# Designing a minibinder against UDP-N-acetylmuramate-L-alanine ligase

The target is UDP-N-acetylmuramate-L-alanine ligase from Bacteroidota.

Target sequence: MDFSKVKSVYFIGIGGIGMSALARYFKANGYAVAGYDRAQTVLIDELQKEGIEICFEDELALISDVYKNPLSTLVVYTPAVSLEHEQLCYFSSHSFTIKKRSEVLGLLTCRKKGICVAGTHGKTTISTMVLIC

Starting binder: RRSLLEKAKSQLPHLSDEEFSKFKEVEDDDDDDDMRAFMYKEGDSTYILLVNEEGQALAIKVEGGKTEVISASQ

The two are predicted to dock like this:
Amino acid sequence: MDFSKVKSVYFIGIGGIGMSALARYFKANGYAVAGYDRAQTVLIDELQKEGIEICFEDELALISDVYKNPLSTLVVYTPAVSLEHEQLCYFSSHSFTIKKRSEVLGLLTCRKKGICVAGTHGKTTISTMVLIC
Amino acid sequence: RRSLLEKAKSQLPHLSDEEFSKFKEVEDDDDDDDMRAFMYKEGDSTYILLVNEEGQALAIKVEGGKTEVISASQ
Repeated sequence: MDFSKVKSVYFIGIGGIGMSALARYFKANGYAVAGYDRAQTVLIDELQKEGIEICFEDELALISDVYKNPLSTLVVYTPAVSLEHEQLCYFSSHSFTIKKRSEVLGLLTCRKKGICVAGTHGKTTISTMVLIC
Repeated sequence: RRSLLEKAKSQLPHLSDEEFSKFKEVEDDDDDDDMRAFMYKEGDSTYILLVNEEGQALAIKVEGGKTEVISASQ
């Protein structure tokens, strides 16, 4: 996968602290972000209010078309999700790039891997109060 | 687990020792130990630190539904 062409990120198991932090990172950097989790929680409510689409049933029809292009969609999963999860199986069988959360963290912090986060890589503070106001 | 936080500290030099002392590990649905999450809350802000076994680390601040990257390893 050419990571410079990633435009959307789909999270399977989005509701953990680590996964949701990654989701928030991508959303803040201009990516389309959506995901699946099995339960509504306070953290899930927060993510939805931030504009992240979250479905609660393991059904392919609940995945918006934006996340069904293997050339531009990165799939991130938690190891706690069953390998028989229907959405995960769909992505796996349709040539999507699928990464664990630790691997995604490596991509975001490694300059040699070709993920281009808008603005900067490494130390980053995106502040509207200092230079861009 | 202390060693991962110490790895993150060495990779995120713009966070002070005092800021690092506030982070506490949060339990996640993690059945391996390849990434850990740490968190603290201060005022209306939530601070989250992620670090993996390679020492790659990311710190974010969440306030009012907005996420800001405050530090990241190389």

All structures and binding outcomes here are computed predictions, not measurements.

## Step 1: L58M

Is L58M, in the binder's third strand, deleterious to binding?

Prediction: No, it is neutral. Methionine rests against target Y25 and L105 just as leucine does, suggesting that either hydrophobic side chain serves. The template, meaning the best design so far, changes only on an improvement, so it remains the starting binder.

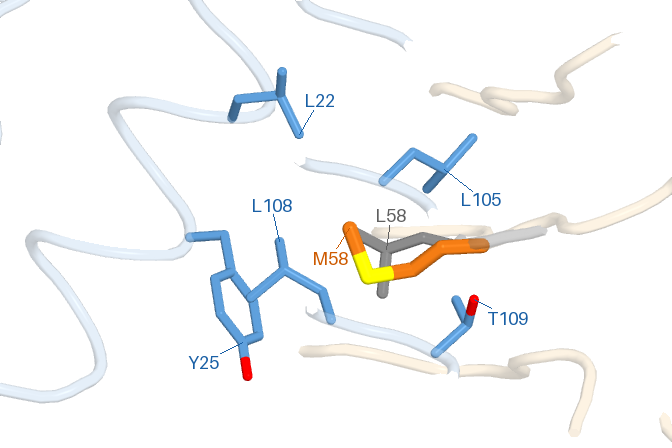
L58M near target Y25 and L105, with the old side chain gray, the new one orange and target residues blue. These views use one predicted model apiece and draw its polar contacts as dashes; the text follows the consensus of the predictions, so the two can differ.

## Step 2: E68D and S73V

Do E68D and S73V, in the fourth strand, compromise recognition of the target?

Prediction: Yes, recognition is compromised. Neither acid at 68 makes steady target contact. S73 grazes target T109, and valine adds only a faint touch on target V130. These contacts do not explain the loss.

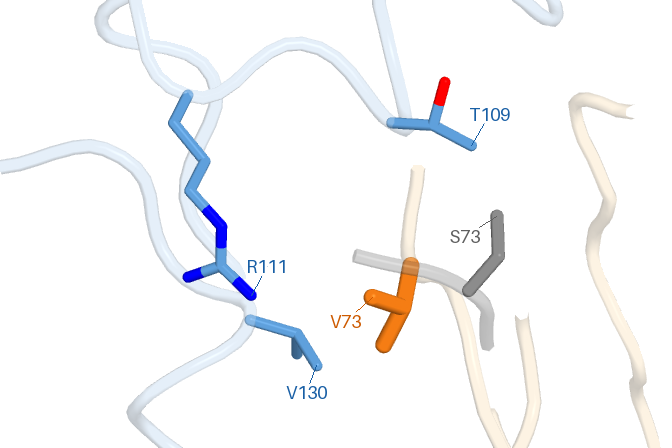
S73V near target T109, R111 and V130.

## Step 3: D29L

Could D29L, in the binder's acidic loop, boost binding?

Prediction: No, binding likely stays level. Aspartate only brushes target T78 and A80, and leucine finds no steady partner, so little seems at stake.

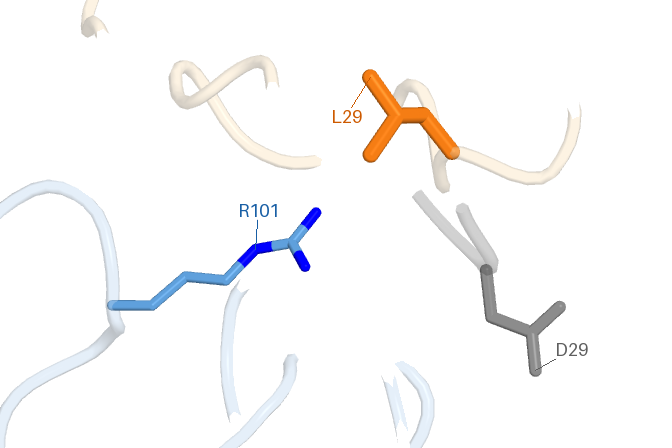
D29L near target R101, with the old binder laid onto the new pose.

## Step 4: V26L and G65H

What is the call on the loop replacements V26L and G65H: keep, cut or indifferent?

Prediction: Cut; binding worsens. Leucine retains valine's contact with target I17. Histidine lies against target K49 and E50, where glycine only skims E50. Added contact evidently need not help, though neither replacement can be blamed alone.

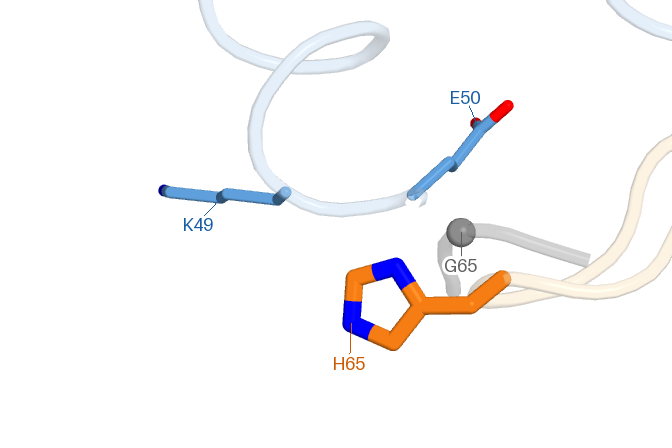
G65H beside target K49 and E50.

## Step 5: I48K

Is I48K, in the second strand, deleterious to binding?

Prediction: Yes, it is deleterious. Isoleucine sits against target A21. Lysine gives up that contact and brings a positive charge close to target R24. Lost hydrophobic packing and charge repulsion are both plausible causes.

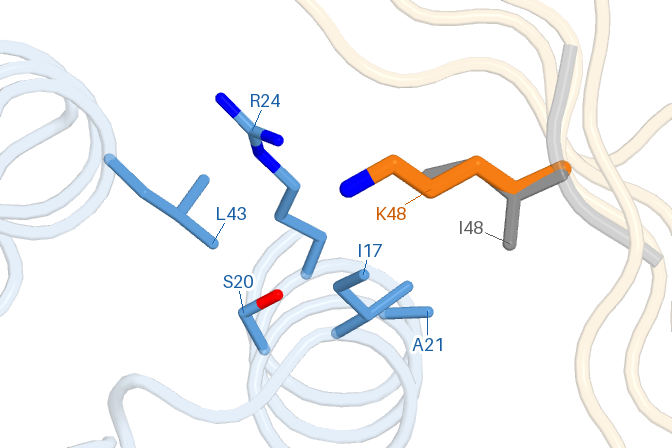
I48K among target I17, A21 and R24.

## Step 6: A37L and I70S

Do A37L in the first strand and I70S in the fourth compromise recognition?

Prediction: Yes, recognition suffers. Leucine presses on target I17 and G18, which alanine merely grazes, while position 70 has no steady target contact either way. The pose shifts, and binder T67 and V69 lose their packing with target R24 and Y25, respectively. Leucine may wedge the surfaces apart, or serine may weaken the strand.

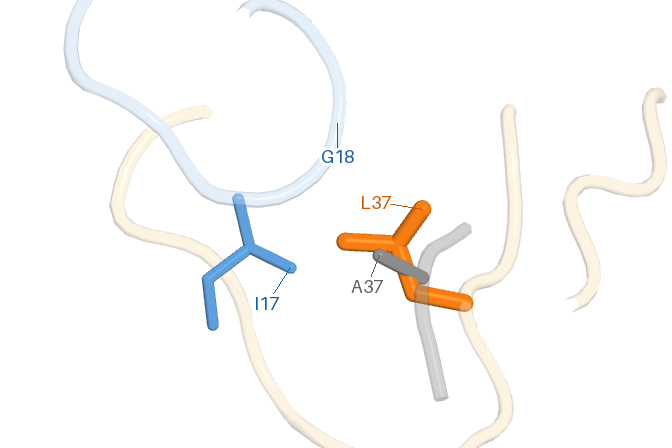
A37L beside target I17 and G18.

## Step 7: T67S

Could T67S, in the fourth strand, boost binding?

Prediction: No, it likely reduces binding. Threonine nestles against target R24 and A28. Serine makes only glancing contact with these and target Y25, and the pose shifts. Threonine's extra methyl group probably helps seat this strand on the target helix.

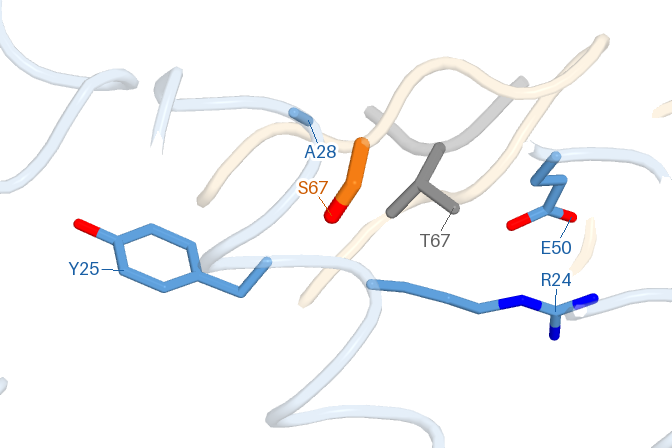
T67S near target R24, Y25 and A28.

## Step 8: S71G and A72L

Keep, cut or indifferent: S71G with A72L, in the fourth strand?

Prediction: Keep; binding improves. Neither original residue has a steady target partner, nor does the new glycine, but L72 reaches target L108. Binder D32 also gains contact with target P79. The leucine pairing is a plausible hydrophobic gain, although its effect is not isolated from S71G. Both replacements enter the template.

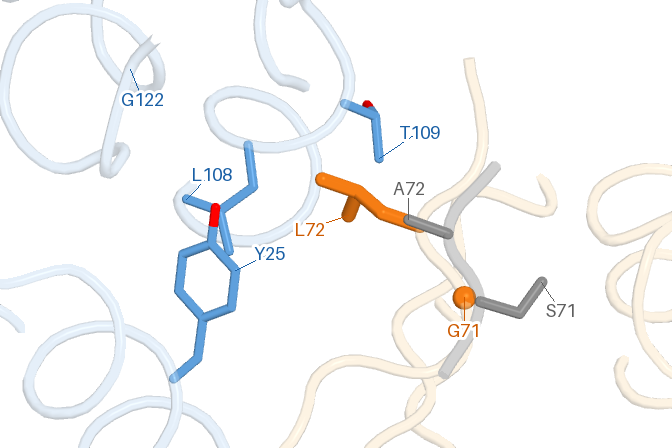
A72L and S71G near target Y25, L108 and T109.

## Step 9: L50I

Is L50I, in the second strand, deleterious to binding?

Prediction: No, it is neutral. Isoleucine preserves leucine's contacts with target A21 and L22 and adds L105, while binder I48 loses target A21. The packing seems redistributed without net benefit.

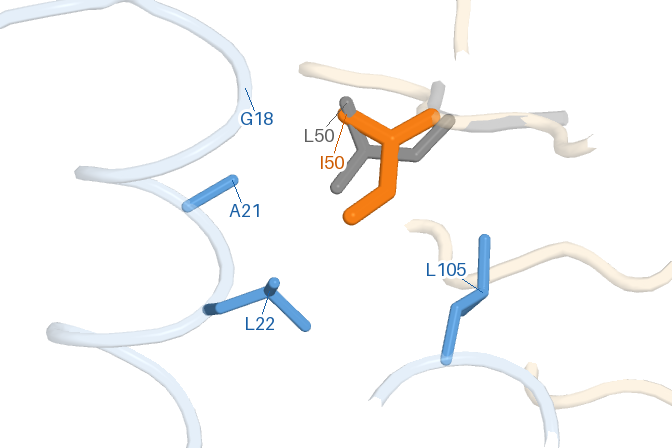
L50I among target A21, L22 and L105.

## Step 10: D33P and G65R

Do the loop replacements D33P and G65R compromise recognition?

Prediction: No, recognition is essentially unaffected. Position 33 has no steady target contact before or after. Arginine leans on target K49 in place of glycine's light touch on target E50. Binder D34 loses its hydrogen bond to target S102, which appears dispensable here.

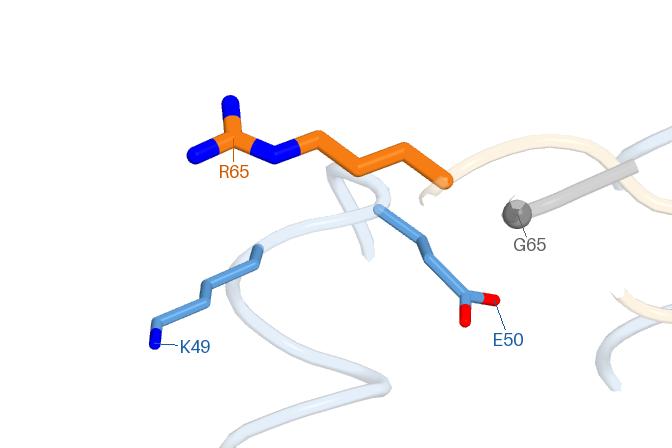
G65R beside target K49 and E50.

## Step 11: L50A and V62I

Could L50A in the second strand and V62I in the third boost binding?

Prediction: No, binding likely stays level. Alanine abandons target A21 and L22 and just brushes L105, while isoleucine keeps valine's contact with target R24. Binder M35 picks up target L22, so neighbors may compensate for the smaller side chain.

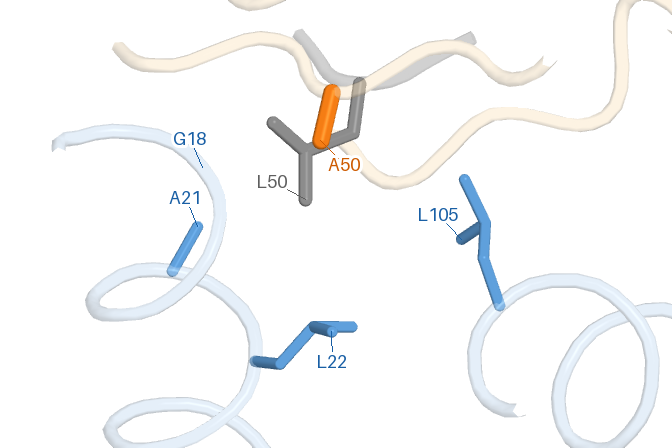
L50A among target A21, L22 and L105.

## Step 12: D34A and G65R

What is the call on the loop replacements D34A and G65R?

Prediction: Indifferent; binding is flat. Alanine cannot make aspartate's hydrogen bond to target S102, and arginine again meets target K49. Binder D30 also loses its salt bridge to target R101. Such polar links may be worth little where water competes for them.

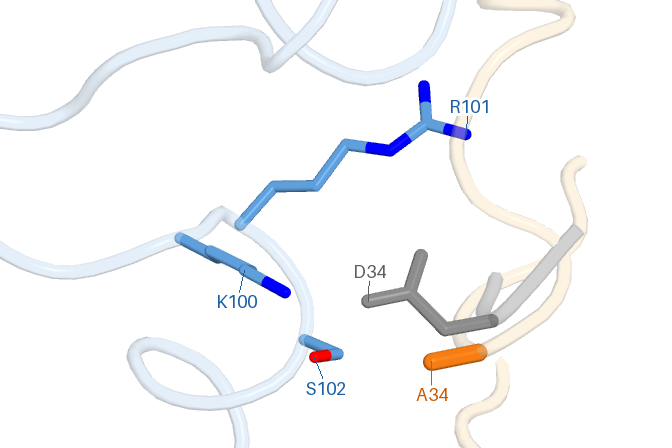
D34A near target K100, R101 and S102.

## Step 13: Q74N

Is Q74N, at the binder's C-terminus, deleterious to binding?

Prediction: No, it is neutral. Both amides skim target T109, and asparagine also brushes target K113. These contacts are probably too light to matter.

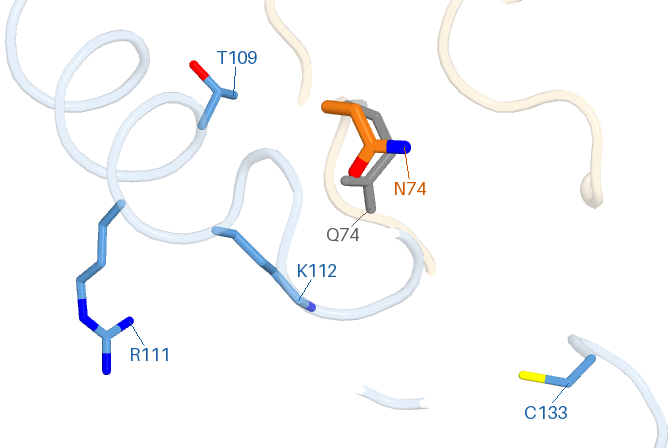
Q74N near target T109 and R111.

## Step 14: D30S and L50Y

Do D30S in the acidic loop and L50Y in the second strand compromise recognition?

Prediction: No, recognition holds steady. Residue 30 trades a hydrogen bond to target T78 and a salt bridge to R101 for contact with A80 and a backbone hydrogen bond to R101. Binder D29 takes over both lost interactions. Tyrosine leaves target A21, keeps L22, reaches G18 and hydrogen-bonds to R101. Position 50 appears tolerant of very different sizes.

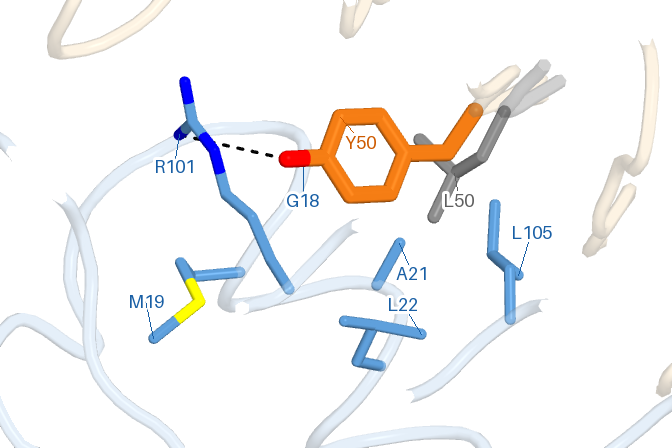
L50Y among target G18, L22 and R101.

## Step 15: D28E

Could D28E, in the acidic loop, boost binding?

Prediction: No, binding likely stays level. Both acids form a salt bridge with target R101 and a hydrogen bond to the target G18 backbone. The longer glutamate also bonds to the target I17 backbone, but binder D30 loses its links to target T78 and R101, perhaps offsetting the gain.

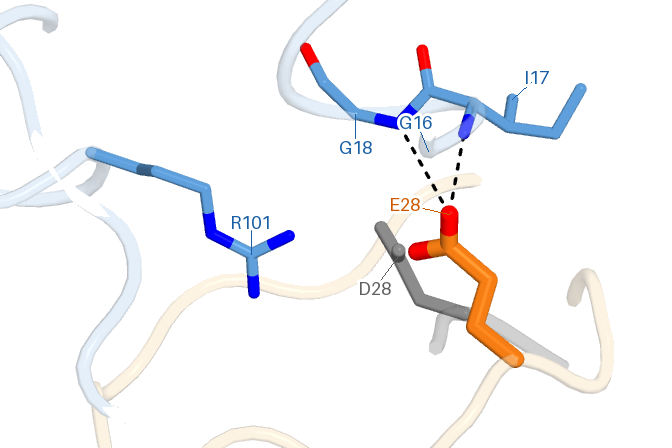
D28E near target I17, G18 and R101.

## Step 16: D28S and D29R

Keep, cut or indifferent: D28S with D29R, in the acidic loop?

Prediction: Indifferent; binding is flat. Serine forfeits aspartate's bonds to target G18 and R101. Arginine, replacing a residue without a steady partner, only grazes target A80. Neither acid seems essential, possibly because several others remain nearby.

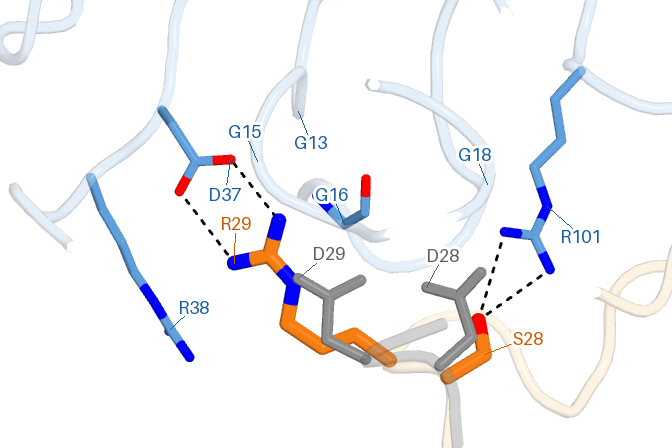
D28S and D29R near target G18, R38 and R101.

## Step 17: N52L

Is N52L, in the second strand, deleterious to binding?

Prediction: No, it is advantageous. Leucine gives up asparagine's hydrogen bond to the target S102 backbone but still lies against target S102 and L105. Binder D33 replaces D34 as a hydrogen-bond partner of target S102 and gains a salt bridge to target R101. A nonpolar side chain probably suits the L105 surface better and costs less to bury than an amide. N52L joins the template.

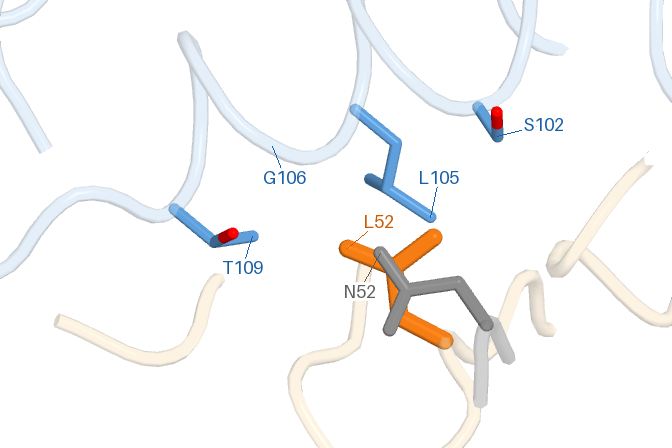
N52L beside target S102 and L105.

## Step 18: Q11K and Q56N

Do Q11K in the first helix and Q56N in the third strand compromise recognition?

Prediction: No, recognition is about the same. Position 11 makes no steady target contact in either form. Asparagine keeps glutamine's contact with target T109 and adds hydrogen bonds to it, while binder E54 gains a salt bridge to target R111. Again, extra polar links bring no clear benefit.

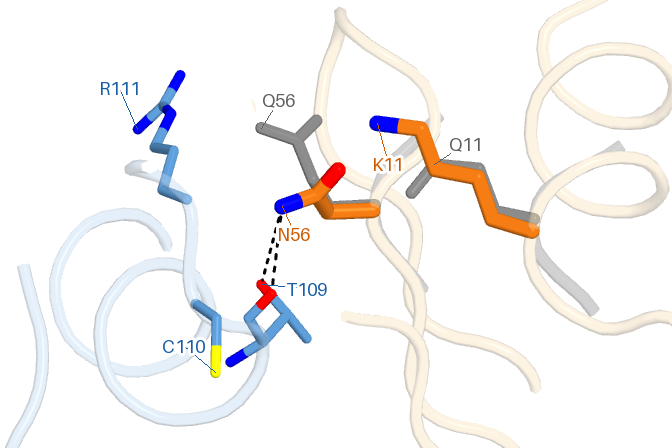
Q56N and Q11K, shown with target T109, C110 and R111.

## What this target wants

The best design carries N52L, S71G and A72L. It is predicted to bind far better than the starting binder, with a confidently modelled interface.

Final binder: RRSLLEKAKSQLPHLSDEEFSKFKEVEDDDDDDDMRAFMYKEGDSTYILLVLEEGQALAIKVEGGKTEVIGLSQ

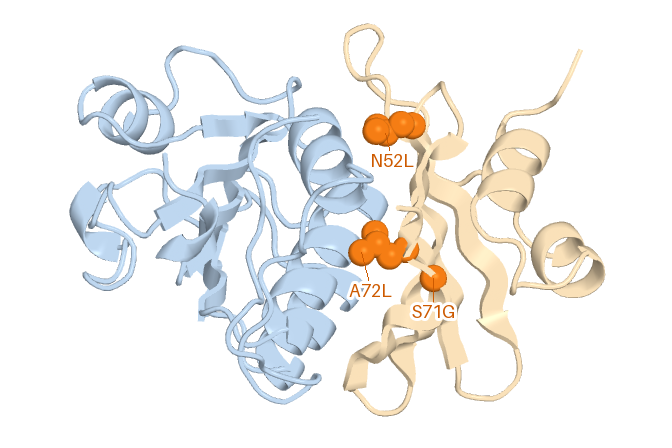
The final complex, with the target pale blue, the binder pale orange and side chains that differ from the start as orange spheres.

The predictions favor a largely hydrophobic binder sheet laid across the target's helices. Binder M35, I48, L50, L58, I60 and V69 together cover target G18, A21, L22, Y25 and L105. The clearest preferences are leucine over asparagine at 52, isoleucine over lysine at 48, and threonine over serine at 67. Leucine at 72, reaching target L108, is favored together with glycine at 71.

Position 58 accepts methionine, and position 50 accepts isoleucine or, alongside other replacements, alanine or tyrosine. The acidic loop faces target R101, but none of the aspartates tested appears indispensable, and added hydrogen bonds or salt bridges do not reliably help.

The predictions argue against a positive charge at 48, near target R24, and against trimming T67. They also disfavor the pairs E68D with S73V, V26L with G65H, and A37L with I70S, without showing which member of each is responsible.